# Tuning a nanobody against a PIN domain protein

The target is a PIN domain-containing protein from an unclassified member of the Euryarchaeota: MVKLFVDANTLVSGLVFEGNERLLLDFARLGVCELVINEYVREEVREVLSRPHLGLSERERGGAMALLARCVTILEDPPAEAVGAARGRLPDKDDVPVLVGFERSGCDFLVTGDRDIREHVPKAITTRAALRRVLSDIESG

The starting binder is a nanobody (VHH): QVQLVESGGGLVQAGGSLRLSCAASGFTVDDYIMAWYRQAPGKEREWVAAINPGSGSTKYADSVKGRFTISRDNAKNTVYLQMNSLKPEDTAVYYCYVSSRREYWGQGTQVTVSA

Here is the predicted structure of the unmutated complex.
Amino acid sequence: MVKLFVDANTLVSGLVFEGNERLLLDFARLGVCELVINEYVREEVREVLSRPHLGLSERERGGAMALLARCVTILEDPPAEAVGAARGRLPDKDDVPVLVGFERSGCDFLVTGDRDIREHVPKAITTRAALRRVLSDIESG
Amino acid sequence: QVQLVESGGGLVQAGGSLRLSCAASGFTVDDYIMAWYRQAPGKEREWVAAINPGSGSTKYADSVKGRFTISRDNAKNTVYLQMNSLKPEDTAVYYCYVSSRREYWGQGTQVTVSA
Repeated sequence: MVKLFVDANTLVSGLVFEGNERLLLDFARLGVCELVINEYVREEVREVLSRPHLGLSERERGGAMALLARCVTILEDPPAEAVGAARGRLPDKDDVPVLVGFERSGCDFLVTGDRDIREHVPKAITTRAALRRVLSDIESG
Repeated sequence: QVQLVESGGGLVQAGGSLRLSCAASGFTVDDYIMAWYRQAPGKEREWVAAINPGSGSTKYADSVKGRFTISRDNAKNTVYLQMNSLKPEDTAVYYCYVSSRREYWGQGTQVTVSA
């Protein structure tokens, strides 16, 4: 079973839109792959969904967070010391808790659309690449 | 250094069409959710449409469904809003928007639909 750590932007895309990110969430809900996040990512998703820019009602936001909870395993955040030790590994310091969370999670890949992260993190892949790996794993059975 | 620059607004008669453009710099439009908002005089800014990174799937406000189309040209790093069958109630300043770690707004382009 493919085990994937997922950034907030990918989750928001899947929760709000049809597409590859939604399909990834559906695979996770059905137990075809495992999606993992930490509390930092969950809070980031909640914050982004609360912005009015996505056209979501309060009920739609609540439904999205409930769906997220059914699709992901949520880990505790890494210790502040571990995050601090990794500062400077990425251009955006706010991405560092995601990177450290991924490295401590035992996941196979980090799923992100962010090119800066993918350029700095060898195991960071797009949603499309993640789906190919999940589908390939199914095929081997 | 993220910038969003809208263009293509103007005066048009009801039933007419306009295409708005949002030229982006400082990021790649295919990496983030892009959206259009509008603000009529004396009203709050309201969401109009959004486009998903990668797949390009779209979502629309009920008031514009079937009339407006959001699209993206990754080679030009530009997002479009094709507005057809325009009505006087579509009169507003239209804003391009991106949500990354921070929210960024364009300066807006005026659309005026005359009866």

At the outset, the nanobody's CDR1 loop sits by target D114 and R115, CDR2 covers S13 through E18, and CDR3 reaches R51 and the acidic E44, D94 and D95. Its framework lies against the target stretch around H53. Numbering runs sequentially along each chain, without an antibody scheme.

All structures here are computed, so every effect on binding is a prediction, not a measurement. Each design mutates the current lead and is compared with it.

## 1. P53→S

Problem: Binder P53, in CDR2, only grazes target S13 and E21. What does serine do here?

Solution: The design is predicted to bind better and becomes the current lead. S53 hydrogen-bonds to target S13, and the CDR3 backbone gains bonds to R51. Unlike proline, serine offers a hydroxyl, which probably suits this polar patch.

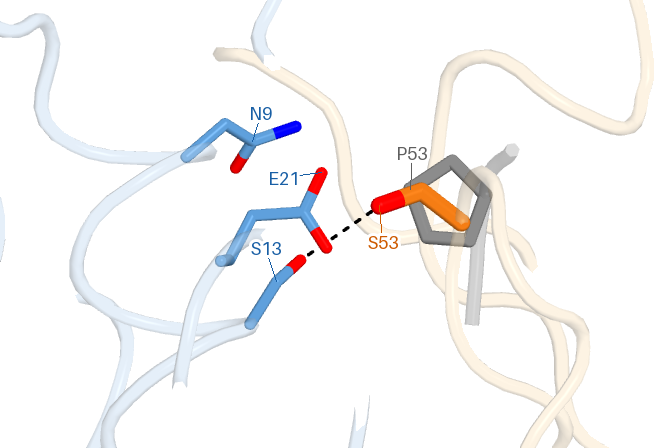
P53→S near target N9, S13 and E21, with the old side chain gray, the new one orange and target residues blue. Throughout, dashed lines are the polar contacts of just the one model drawn; a bond that most other predictions lack is treated as absent in the text.

## 2. N52→Y

Problem: Binder N52, in CDR2, hydrogen-bonds to target S13 and rests against S13 and F17. How does tyrosine compare?

Solution: The predicted effect is strongly negative, and no reliable bound structure emerges. The ring may be too large for a spot where a compact amide reaches S13.

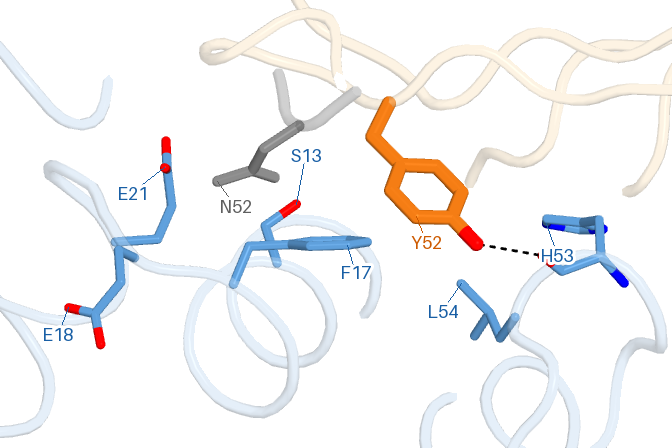
N52→Y with target S13, F17 and E18.

## 3. A50→V and R102→G

Problem: Binder A50, in CDR2, touches target F17, while R102, in CDR3, forms salt bridges with D92 and D94. What happens with valine and glycine?

Solution: The pair is predicted to be helpful, and both enter the current lead. V50 contacts target H53 as well as F17, and G102 bonds to R51 through its backbone. Valine may fill the space by the two rings more fully, but neither mutation can be credited alone.

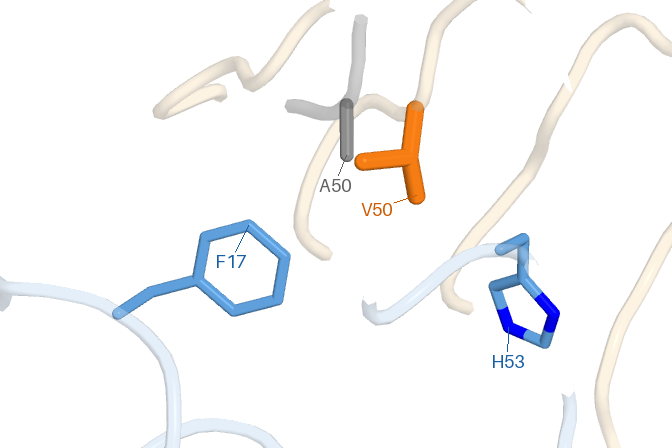
A50→V beside target F17 and H53.

## 4. N52→H and E103→N

Problem: Binder N52 bonds to target S13. E103, in CDR3, leans on R51 and lies near the like-charged E47. How do histidine and asparagine fare?

Solution: This design is predicted to bind much worse, with no dependable placement on the target. A ring at binder position 52 is again a suspect, though E103→N may contribute.

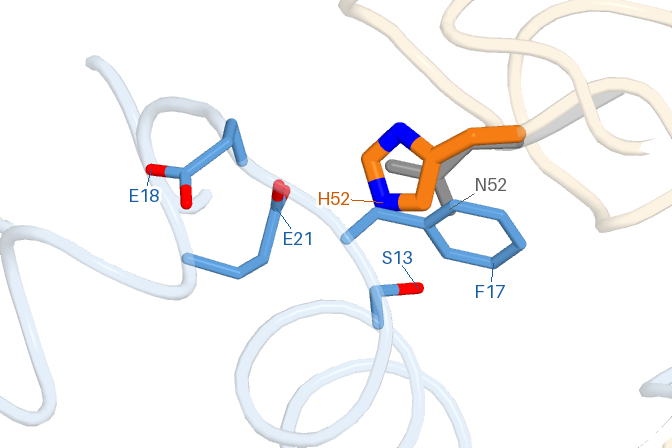
N52→H among target S13, F17, E18 and E21.

## 5. Y97→R

Problem: Binder Y97, at the base of CDR3, lies against target H53. What does arginine make of that position?

Solution: Predicted binding falls sharply, and the complex cannot be modeled with confidence. Arginine removes an aromatic partner for H53 and may bring positive charge too close to target R51.

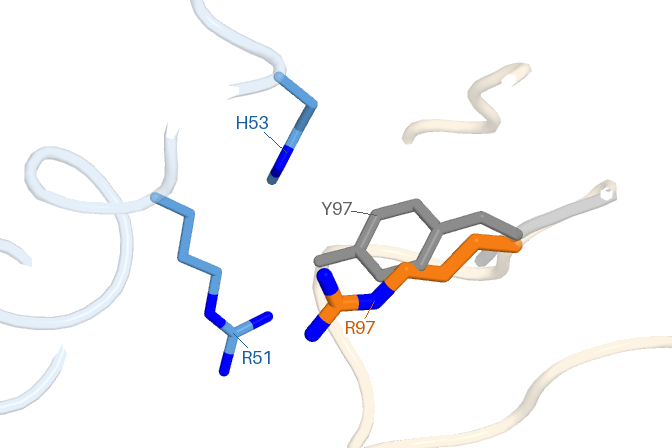
Y97→R next to target R51 and H53.

## 6. Y32→S and S100→N

Problem: Binder Y32, in CDR1, hydrogen-bonds to target D114, and the backbone of S100, in CDR3, bonds to R51. What follows from shrinking one and enlarging the other?

Solution: The combination is predicted to be very harmful, leaving the binding geometry uncertain. Serine may fall short of D114, or asparagine may disturb CDR3.

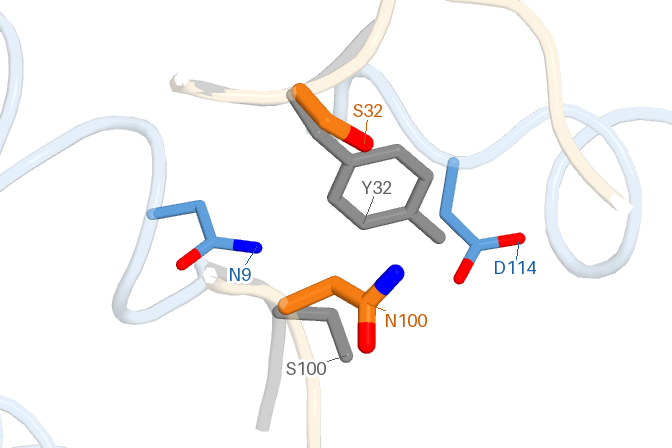
Y32→S and S100→N, with target N9 and D114.

## 7. E103→Q

Problem: Binder E103 touches target R51 while sitting near the acidic E47. What is the effect of removing its charge?

Solution: The design is predicted to bind worse. Q103 still touches R51 and the like-charge pairing is gone, so the contacts do not explain the result. Glutamate's attraction to R51 may outweigh its repulsion from E47.

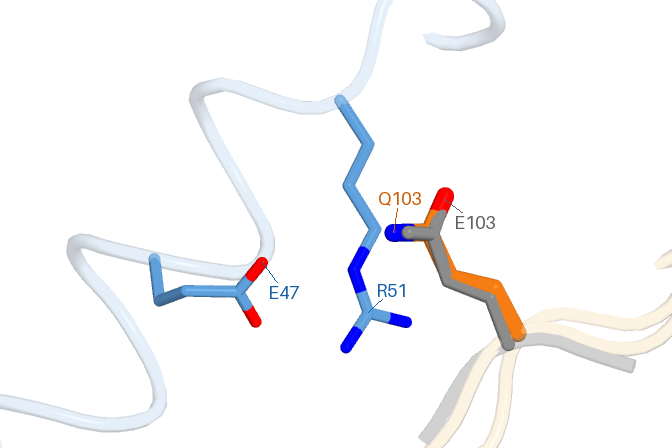
E103→Q with target E47 and R51.

## 8. Y32→G and S99→Y

Problem: Binder Y32 bonds to target D114, and S99, in CDR3, bonds to R51. What if they become glycine and tyrosine?

Solution: The predicted effect is heavily negative, and no convincing complex forms in the model. Glycine could loosen CDR1, and tyrosine could crowd target R51 and H53. Either might be responsible.

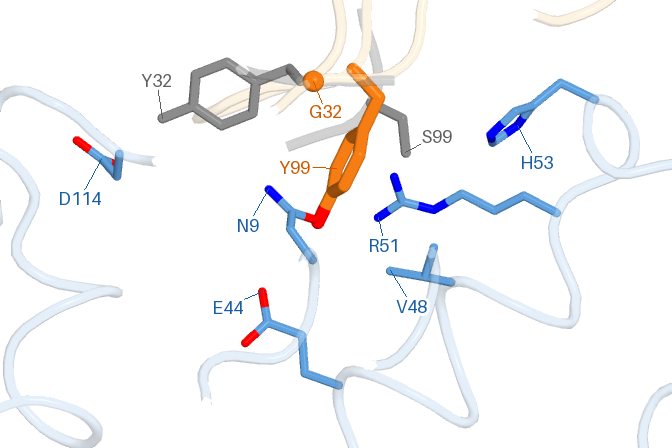
Y32→G and S99→Y, with target R51, H53 and D114.

## 9. S53→A and Y97→I

Problem: Binder S53 hydrogen-bonds to target S13, and Y97 contacts target H53. How do two aliphatic replacements compare?

Solution: Together they are predicted to be very harmful. A53 makes no lasting contact, and although I97 still touches H53, the G102 backbone loses its bond to R51. The missing serine hydroxyl and the missing ring are both plausible causes.

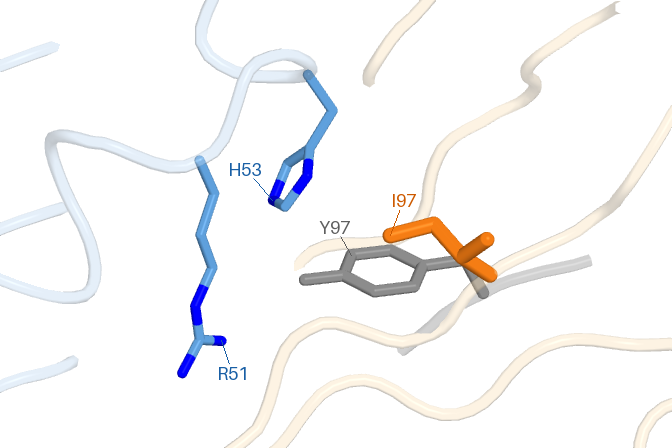
Y97→I beside target R51 and H53.

## 10. S53→K

Problem: Binder S53 has its hydroxyl bonded to target S13. What does a long, basic side chain do instead?

Solution: Lysine is predicted to bind better and joins the current lead. K53 lies along target S13 and E21, while binder N52 gains a bond to the E18 backbone and D31 a salt bridge to R118. Greater reach and a positive charge near E21 probably help, although no salt bridge to E21 appears.

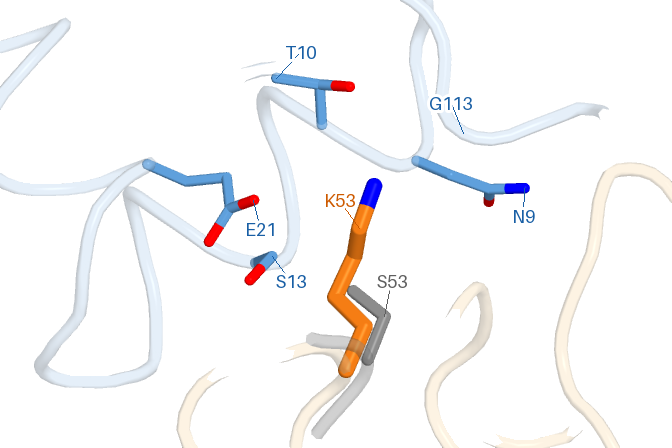
S53→K near target T10, S13 and E21.

## 11. D31→N and K53→S

Problem: Binder D31, in CDR1, touches target G113 and pairs with R118, while K53 rests on S13 and E21. What happens when both become neutral?

Solution: This design is predicted to bind far worse and has no trustworthy pose. Serine was workable at position 53 earlier, so losing both charged side chains together may be the trouble.

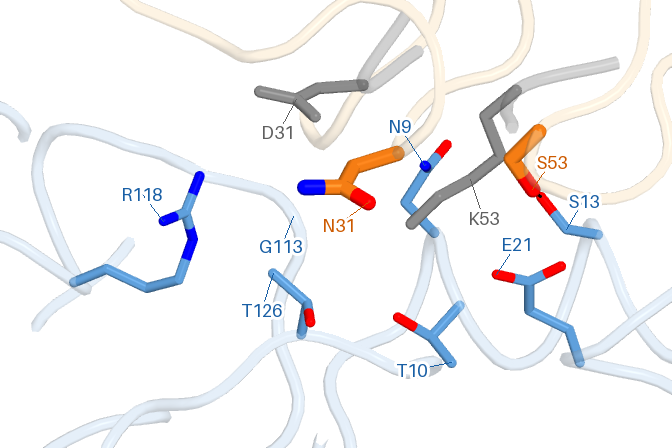
D31→N and K53→S, with target S13, E21, G113 and R118.

## 12. K59→S

Problem: Binder K59, in CDR2, lies against target F17. How does the much shorter serine do?

Solution: The mutation is predicted to be very harmful. S59 has no stable contact with the target, and binder I33 loses touch with L54. Lysine's long hydrocarbon stem probably covers F17 in a way serine cannot.

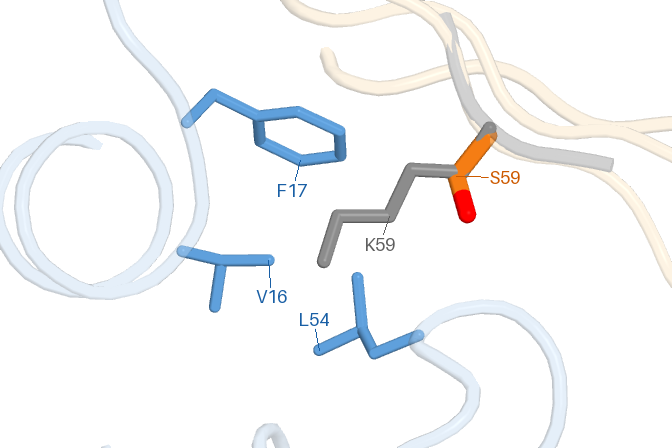
K59→S with target V16, F17 and L54.

## 13. Y32→K and S100→H

Problem: Binder Y32 now only brushes target N9 and D114, and the S100 backbone bonds to R51. What do lysine and histidine bring?

Solution: The predicted effect is strongly negative. K32 gains a salt bridge to D114, but H100 holds no steady contact, and binder Y37 and N52 lose bonds to target H53 and E18. The new ion pair apparently cannot offset the wider disruption.

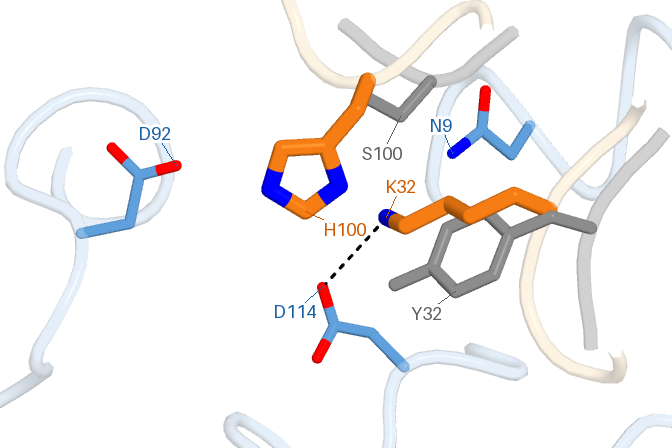
Y32→K and S100→H, with target N9, D92 and D114.

## 14. D31→N and G102→R

Problem: Binder D31 contacts target G113 and pairs with R118, and the G102 backbone bonds to R51. What if they become asparagine and the original arginine?

Solution: This design is predicted to bind better, and both mutations pass into the current lead. N31 hydrogen-bonds to target N9 and the G113 backbone, while R102 regains salt bridges to D92 and D94. Either could drive the gain. Set beside design 11, the result suggests that the value of N31 depends on the residues accompanying it.

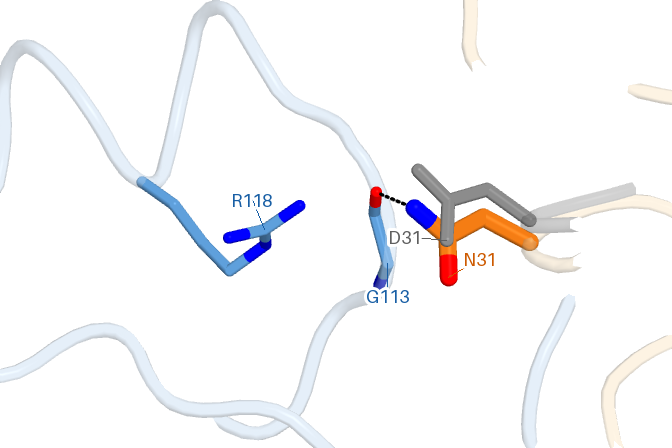
D31→N near target G113 and R118.

## 15. G26→N and R101→N

Problem: The backbone of binder G26, in CDR1, bonds to target R115. R101, in CDR3, forms salt bridges with E44 and D95 and also contacts D94 and R51. How does asparagine do at both?

Solution: The pair is predicted to be harmful. N26 hardly reaches R115, and N101 keeps hydrogen bonds to R51 and D95 but no salt bridges. A short, neutral residue probably serves this acidic patch less well, though the G26 change may also matter.

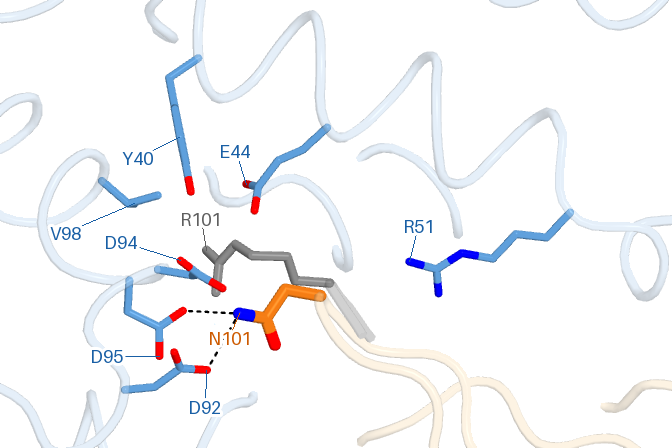
R101→N among target E44, R51, D94 and D95.

## 16. S55→Y and R101→K

Problem: Binder S55, in CDR2, bonds to the target E18 backbone, and R101 bridges E44 and D95. What do tyrosine and lysine change?

Solution: The design is predicted to bind worse. K101 reproduces arginine's contacts, whereas Y55 finds no steady partner. That points toward the lost serine bond, without clearing lysine.

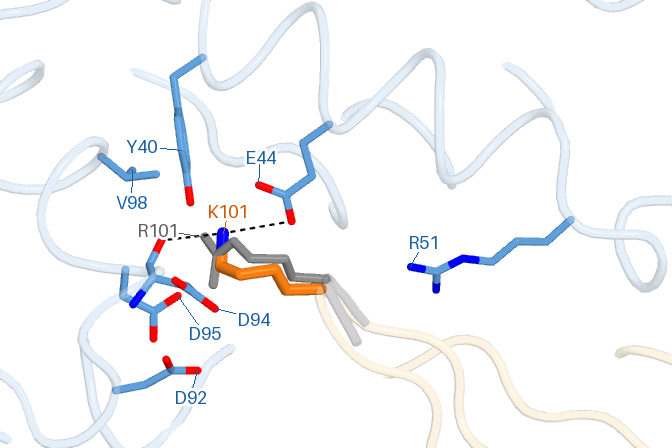
R101→K with target E44, R51, D94 and D95.

## 17. S57→D and S99→D

Problem: Binder S57, in CDR2, touches target F17 and bonds to the E18 backbone. S99 hydrogen-bonds to R51 and H53. What does aspartate do at both?

Solution: The predicted effect is positive, and the current lead takes both. D57 keeps its contacts and also rests on E18. D99 retains the H53 bond and forms a salt bridge with R51. That charge pairing is an appealing explanation, though it is not tested alone.

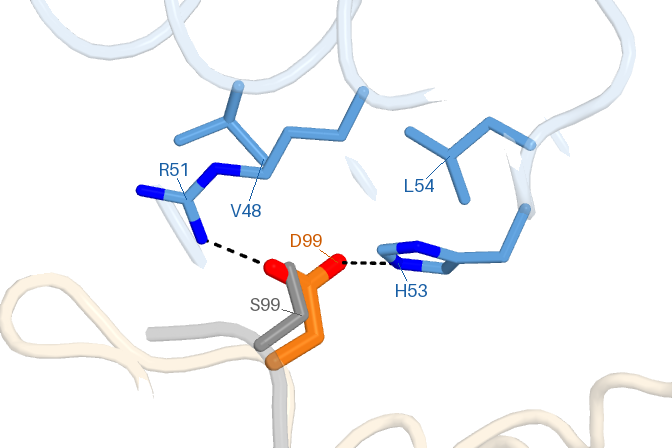
S99→D with target V48, R51, H53 and L54.

## 18. N52→M and D99→V

Problem: Binder N52 bonds to target S13 and the E18 backbone, while D99 engages R51 and H53. How do hydrophobic replacements fare?

Solution: They are predicted to be very harmful, and the model settles on no credible complex. Neither side chain can supply the original polar bonds, which likely explains the drop.

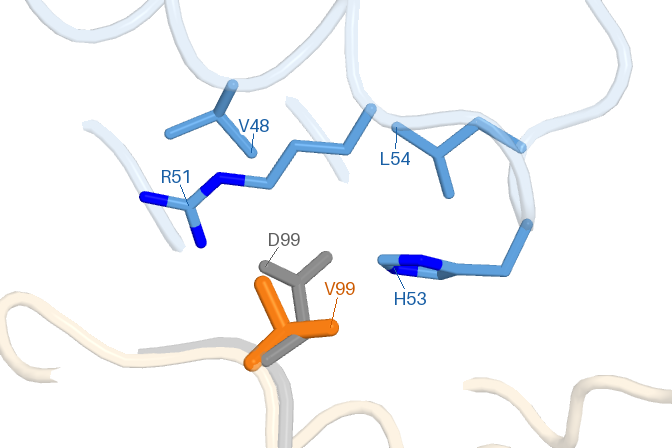
D99→V laid onto the earlier design's pose, with target R51, H53 and L54.

## The final design

Design 17 is the best overall: QVQLVESGGGLVQAGGSLRLSCAASGFTVDNYIMAWYRQAPGKEREWVAVINKGSGDTKYADSVKGRFTISRDNAKNTVYLQMNSLKPEDTAVYYCYVDSRREYWGQGTQVTVSA

It differs from the start by D31→N, A50→V, P53→K, S57→D and S99→D. It is predicted to bind far better than the starting nanobody, and its interface is modeled with confidence.

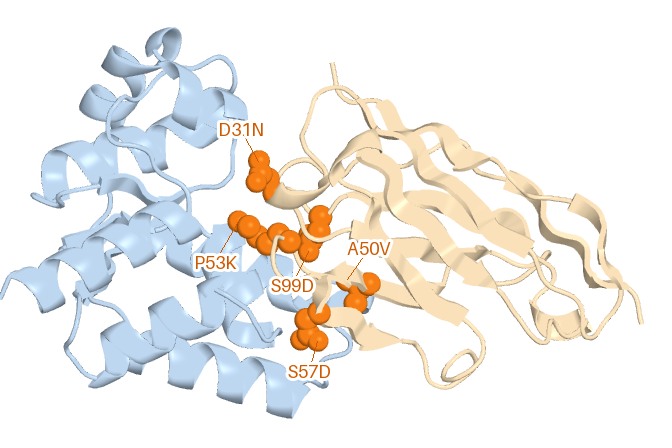
The final complex, with the target pale blue, the binder pale orange and side chains that differ from the start as orange spheres.

## What this target wants

Around target S13, F17, E18 and E21, the predictions favor a compact amide at binder position 52 and long lysines at 53 and 59. Small polar residues at 55 and 57 bond to the E18 backbone, and V50 touches both F17 and H53.

Around target R51 and H53, they favor aromatic Y97, a small hydrogen-bonding residue at 99 (aspartate in the best design) and acidic E103, with framework Y37 and W47 alongside. The acidic patch at E44, D94 and D95 appears to want a long, positive side chain such as R101. Binder N31 reaches target G113, but its benefit seems to depend on context.

The predictions argue against bulk at binder position 52, arginine at 97, shortening K59 and neutralizing E103. Designs that replace Y32, enlarge S100 or put tyrosine or valine at 99 also fare poorly in the models, but those mutations always come in pairs, so their individual costs remain uncertain.